# Designing a minibinder for a gp53-like domain-containing protein

The target is a gp53-like domain-containing protein from Mediterraneibacter.

Target sequence: MKYGNGLLVQWGTATFPGEASGGKGFATINFPKIFANTSYTLIATAKYPGSTLTAFLISTDVSSVSKAYVYARTTSMSVVTGAECNWLAIGQWK

Starting minibinder: AIWRIRWLIIITTWNLTITFLIKLIKRIYKQIKILIKIRRRNRNNRIITYRILRQITRLRRQLKIIYWLLKILKRRFRRRRVA

Co-folded model of the target and the binder:
Amino acid sequence: MKYGNGLLVQWGTATFPGEASGGKGFATINFPKIFANTSYTLIATAKYPGSTLTAFLISTDVSSVSKAYVYARTTSMSVVTGAECNWLAIGQWK
Amino acid sequence: AIWRIRWLIIITTWNLTITFLIKLIKRIYKQIKILIKIRRRNRNNRIITYRILRQITRLRRQLKIIYWLLKILKRRFRRRRVA
Repeated sequence: MKYGNGLLVQWGTATFPGEASGGKGFATINFPKIFANTSYTLIATAKYPGSTLTAFLISTDVSSVSKAYVYARTTSMSVVTGAECNWLAIGQWK
Repeated sequence: AIWRIRWLIIITTWNLTITFLIKLIKRIYKQIKILIKIRRRNRNNRIITYRILRQITRLRRQLKIIYWLLKILKRRFRRRRVA
């Protein structure tokens, strides 16, 4: 969503496409709209909160005005292939 | 006609954004609860406990950002309805 004062809010879902054995995962977010700079804020969290035995630890990396990366770890070294996260990006479009 | 479609898209997008933010808050809260349980289970493992604590702190910061965004979106919607 673009706003007149320059605020841009984008959100969606990312899926970890590779084998997540060893408790690690990597995903790419391609933004529908381009931010004016890389100072945007990116939030990501697991779509499924996990179980009492396994939790997801999610971190993010801002890569460019159009793309970012999401990293996942689990507490048990086991990760289900196809795990998903929700993301929210907040920044400026001008 | 086209202006009415643009207004409907704006209102619908605003409602979808609010709905997503509420859903995200609920998921973050549930994630924190699970992390607290797993931290208790692993209290003897300093590395895992440290990583879990850092994640909980990050999630609480994310909640603050989401509540801030909700406040901004509510203000913009209210101003537009009045104007």

All structures here are models, and every effect on binding is computed rather than measured.

## The sheet around target W11 and L88

The first variant is F20Y/Q62N. On binder helix 1, F20 lies against target W11, N86 and L88; on helix 2, Q62 touches target I43. The variant ranks better and becomes the current lead. Y20 keeps the W11 contact and hydrogen-bonds to the target backbone at G12 and W87, while N62 stays on I43. The added hydroxyl plausibly anchors the ring, though neither swap is tested alone.

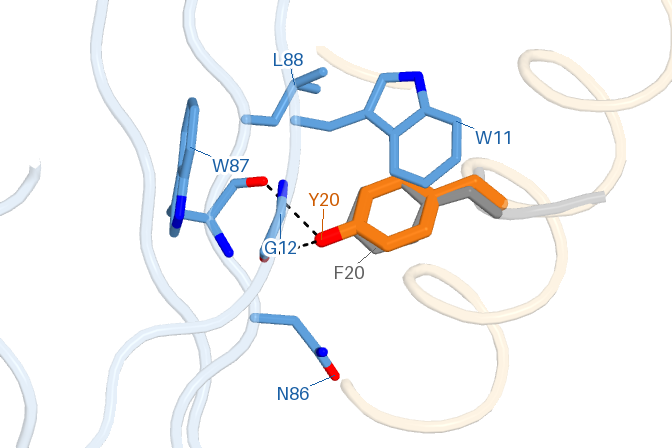
F20Y beside target W11, G12, N86, W87 and L88, with the old side chain gray, the new one orange and target residues blue. Here and below, any dashes link polar atoms that lie close in one sampled model; a bond that most other predictions lack is treated as absent in the text.

Next comes I38N/N62W, replacing an isoleucine that touches target T52, T54 and A55, and the asparagine on target I43. The ranking hardly moves, so the lead stays. N38 hydrogen-bonds to target T75 and the backbone of T52 and L53, and W62 spreads over I43, A44 and T60. Burying polar groups has a cost, which may offset the new bonds.

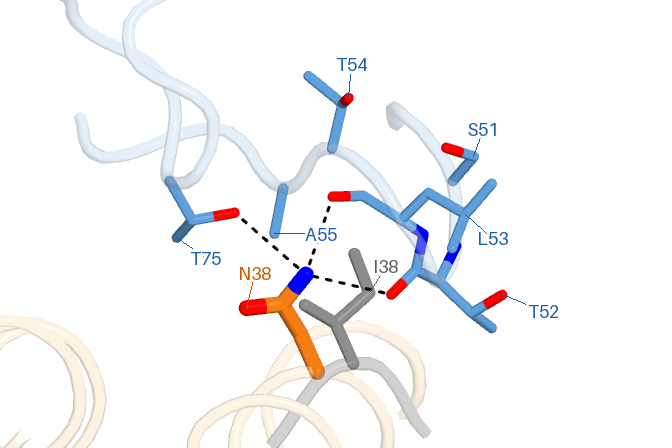
I38N with target S51 through A55 and T75.

L24A/L73V shortens two binder leucines: L24 rests on target N86 and L88, and L73 on target Y3. This ranks far worse. The model cannot place the binder reliably, perhaps because the smaller side chains leave hydrophobic surface uncovered.

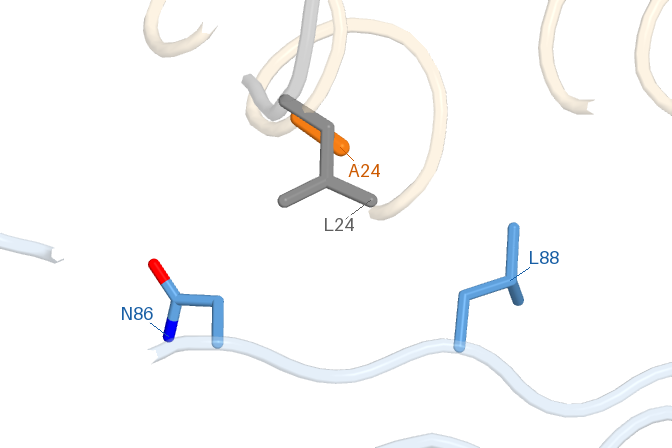
L24A overlaid on the earlier pose, with target N86 and L88.

L24K/L69Y changes the same L24 along with L69, which nestles among target V9, L88 and I90. The result is a large predicted loss, again without a dependable pose. A charge beside L88 or a bulky ring in the snug site at 69 could each be responsible.

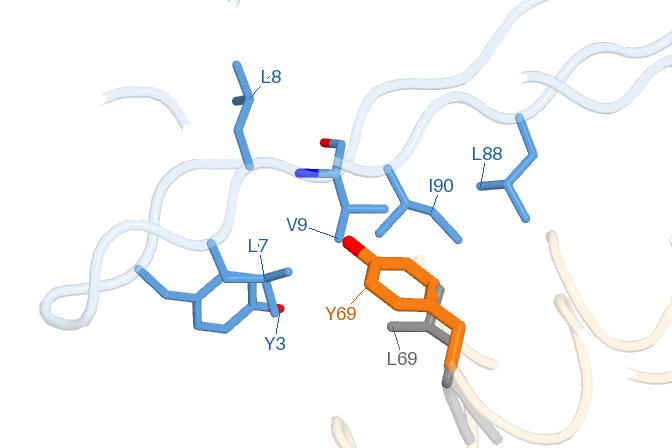
L69Y overlaid on the earlier pose, near target Y3, V9, L88 and I90.

## The long target loop and the neighboring sheet

In R27I/Q31D, both swaps fall on helix 1. R27 touches target K47 and hydrogen-bonds to N86; Q31 touches target P49 and bonds to the A46 backbone. The pair ranks higher and is carried forward. I27 settles on target T45, D31 only grazes the loop, and binder I34 shifts onto target L53 and A55. Hydrogen bonds are given up, but removing an arginine beside a lysine, and trimming a very positive binder's charge, may more than compensate.

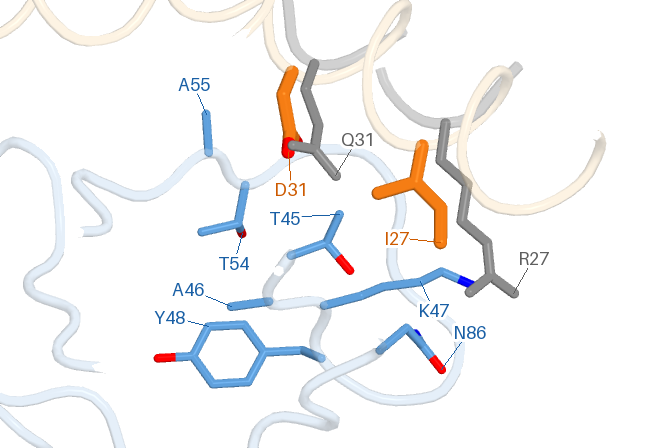
R27I/Q31D with target T45 through Y48, T54, A55 and N86.

D31P/R51T replaces that lightly engaged aspartate and helix 2's R51, which touches target M77 and sits near the like charge of target R73. It ranks far lower, with no trustworthy placement. Any relief of repulsion is apparently outweighed, possibly by proline distorting helix 1.

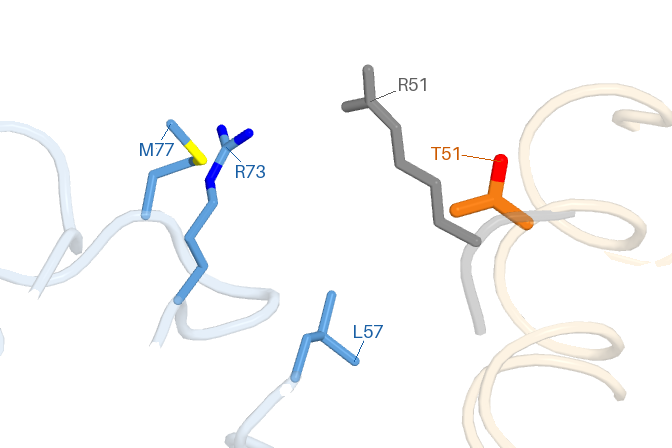
R51T near target L57, R73 and M77.

Y20P/Y50R swaps the tyrosine lying on target W11 and W87, and another that has no consistent target contact. The variant is a much poorer predicted binder. P20 merely brushes W11, the backbone hydrogen bonds vanish, and R50 finds no partner. Position 20 is the likelier cause, since proline both removes the aromatic ring and strains the helix.

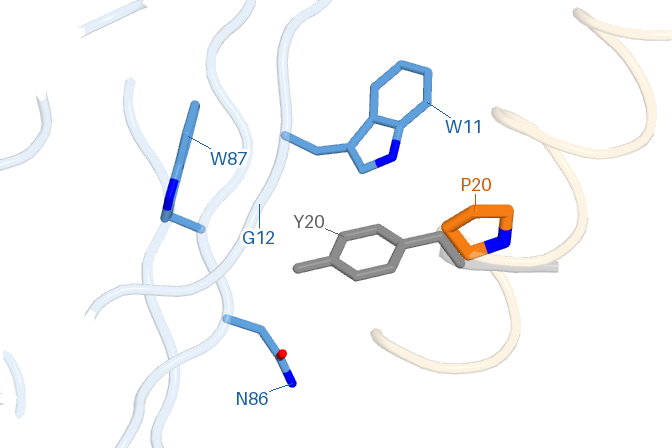
Y20P with target W11, G12, N86 and W87.

With L21G/I27L, the residues changed are those on target L88 and T45, respectively. This ranks worse. G21 has no lasting contact, and L27 only skims T45 and its surroundings. Both sites seem to lose close packing, and glycine may also loosen the helix.

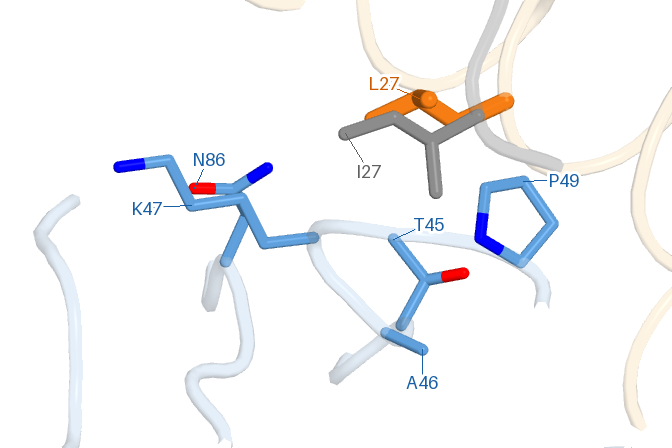
I27L near target T45, A46, K47, P49 and N86.

I38T/I66F alters binder I38, now against target T75, and I66, against target I43. A large predicted loss follows, and the binder's position becomes uncertain. Since position 38 accepted a polar residue earlier, crowding by F66 is a reasonable suspicion, though unproven.

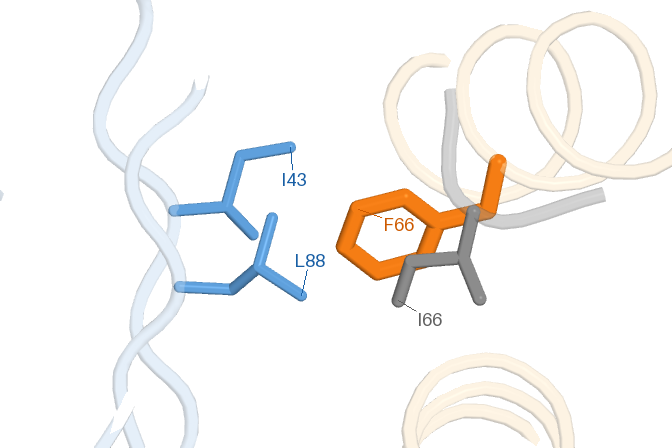
I66F beside target I43 and L88.

W14Y/D31W changes two marginal contacts: W14 just reaches target M1, and D31 grazes target A46, T54 and A55. It ranks about level, and the lead is kept. Y14 remains peripheral, while W31 bonds to the A46 backbone and covers target Y48, P49, A55 and F56. Binder I34 loses L53 and A55, however, so the tryptophan may simply trade one set of contacts for another.

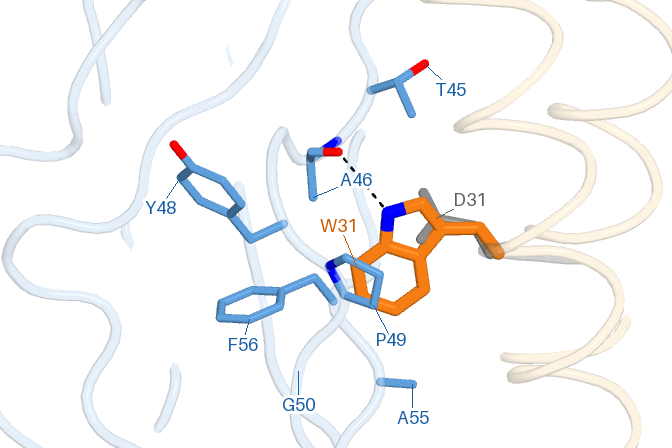
D31W among target A46, Y48, P49, A55 and F56.

Y20E/L73I replaces the ring on target W11 and W87 and the leucine on target Y3. It ranks far worse and yields no reliable complex. Glutamate would put a charge where an aromatic face was, and the β-branched isoleucine may also fit less well at 73.

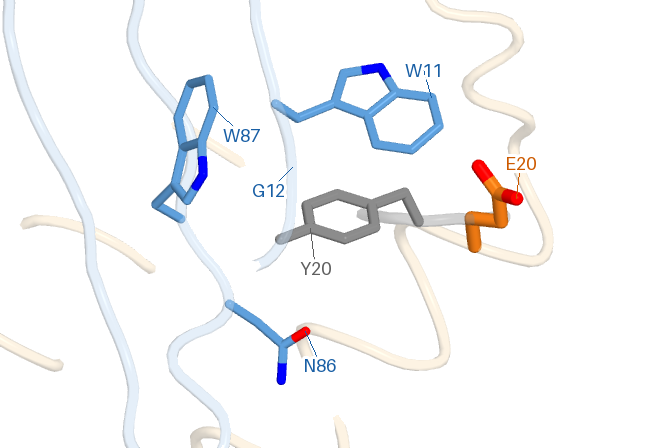
Y20E overlaid on the earlier pose, with target W11, G12, N86 and W87.

I27H/D31W pairs the tryptophan swap at the loop-grazing D31 with a change to the isoleucine on target T45. This variant ranks lower. W31 makes the same contacts as before, while H27 leaves T45 and hydrogen-bonds to target N86. Because the earlier W31 variant held level, histidine is the likelier liability, suggesting that nonpolar contact serves better here than that bond.

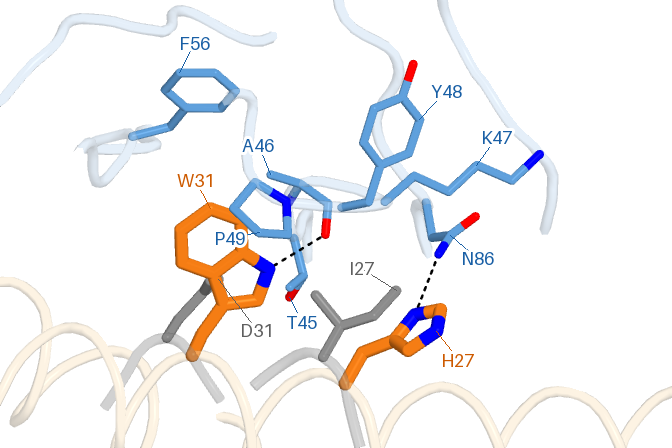
I27H/D31W with target T45 through P49, F56 and N86.

## Target contacts along both binder helices

L69I/R76A acts on helix 2, where L69 meets target V9, L88 and I90, and R76 lies on target Y3 and hydrogen-bonds to N5. It is a poorer predicted binder. I69 no longer reaches V9, A76 holds nothing steadily, and the pose shifts. This end of the helix probably helps set the binder's orientation.

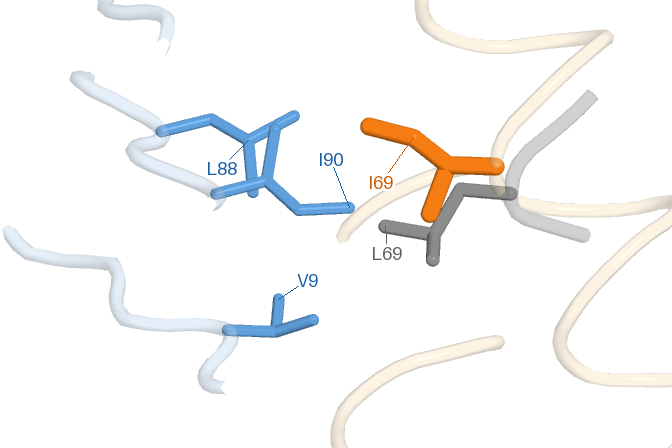
L69I with target V9, L88 and I90.

L21K/R58S replaces a leucine on target L88 and an arginine bonded to the backbone of target I58. The ranking falls steeply, and the model settles on no clear pose. Lysine brings charge to a hydrophobic patch, and serine is probably too short to keep the bond; either could matter.

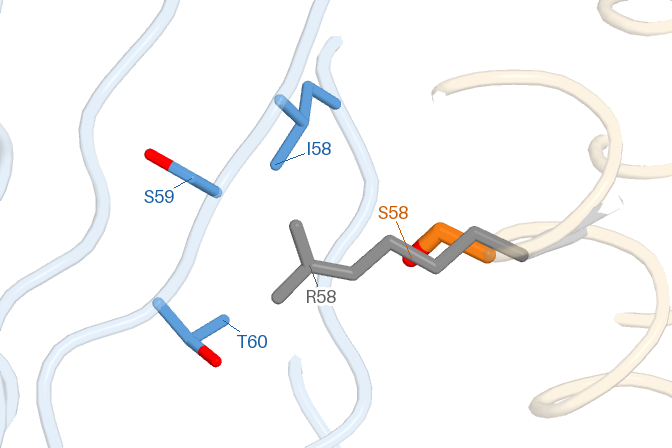
R58S overlaid on the earlier pose, with target I58, S59 and T60.

In I34N/I65W, the old residues touch target L53, T54 and A55 from helix 1 and target I43 from helix 2. The outcome is a predicted loss. N34 trades its packing for a bond to the target P49 backbone; W65 adds target T41, but binder I66 loses I43. The new contacts apparently fail to replace what the isoleucines supplied.

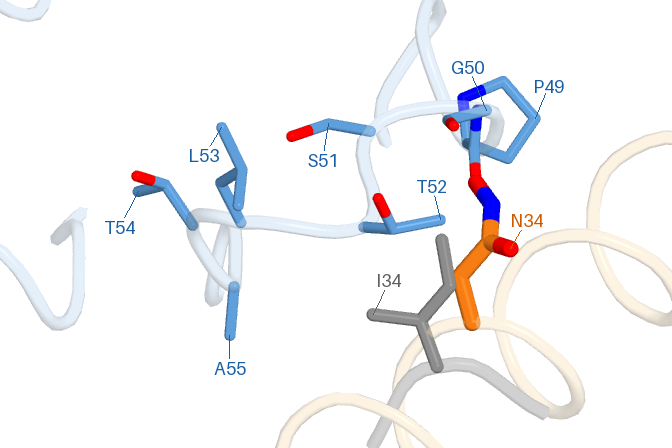
I34N beside the target loop from P49 to A55.

L35F/I38L changes binder L35, on target A55, and I38, on target T75. It ranks better and becomes the lead. F35 extends across A55, F56 and L57, while L38 barely reaches T75; binder R51 also gains contact with target L57. The broader hydrophobic cover from the ring is the likely benefit, although the swaps are not separated.

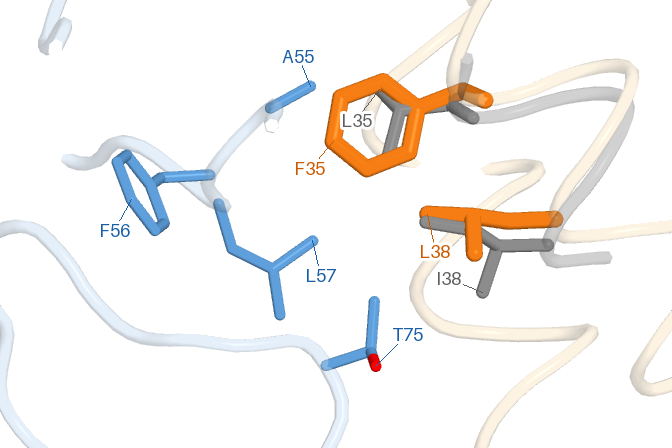
L35F/I38L with target A55, F56, L57 and T75.

## What this target favors

That last variant is the best overall. It carries F20Y/R27I/Q31D/L35F/I38L/Q62N and ranks far better than the start, with a confidently modelled interface.

Final minibinder: AIWRIRWLIIITTWNLTITYLIKLIKIIYKDIKIFIKLRRRNRNNRIITYRILRQITRLRRNLKIIYWLLKILKRRFRRRRVA

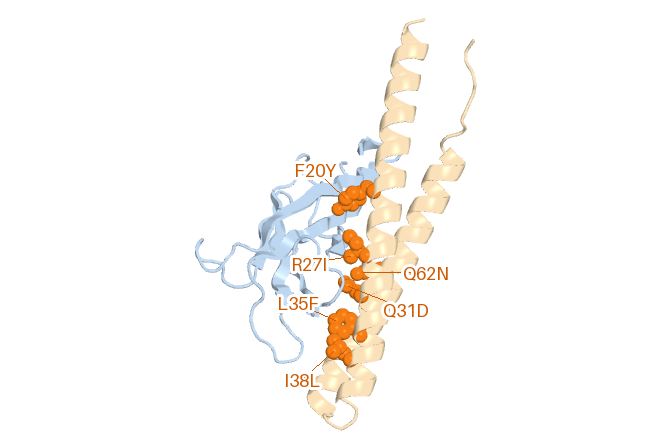
The final complex, with the target pale blue, the binder pale orange and side chains that differ from the start as orange spheres.

Since the swaps came in pairs, preferences at single positions are inferences. The predictions favor a hydrophobic core over the target sheet: binder L21 and L24 on target L88, L69 among target V9, L88 and I90, L73 on target Y3, and isoleucines at 65 and 66 on target I43. At binder position 20 they favor tyrosine, which both covers target W11 and bonds to the backbone.

Along the loop, they favor nonpolar side chains: isoleucine at 27 against target T45, isoleucine at 34 against L53 through A55, and phenylalanine at 35 reaching F56 and L57. Binder R76, bonded to target N5, also looks worth keeping. Positions 31, 38 and 62 appear more tolerant.

The predictions argue against charging or shrinking the core residues, forcing large rings into the helix 2 contacts at 65, 66 and 69, and putting proline or glycine within helix 1. Extra hydrogen bonds are not reliably a predicted gain when they cost hydrophobic contact.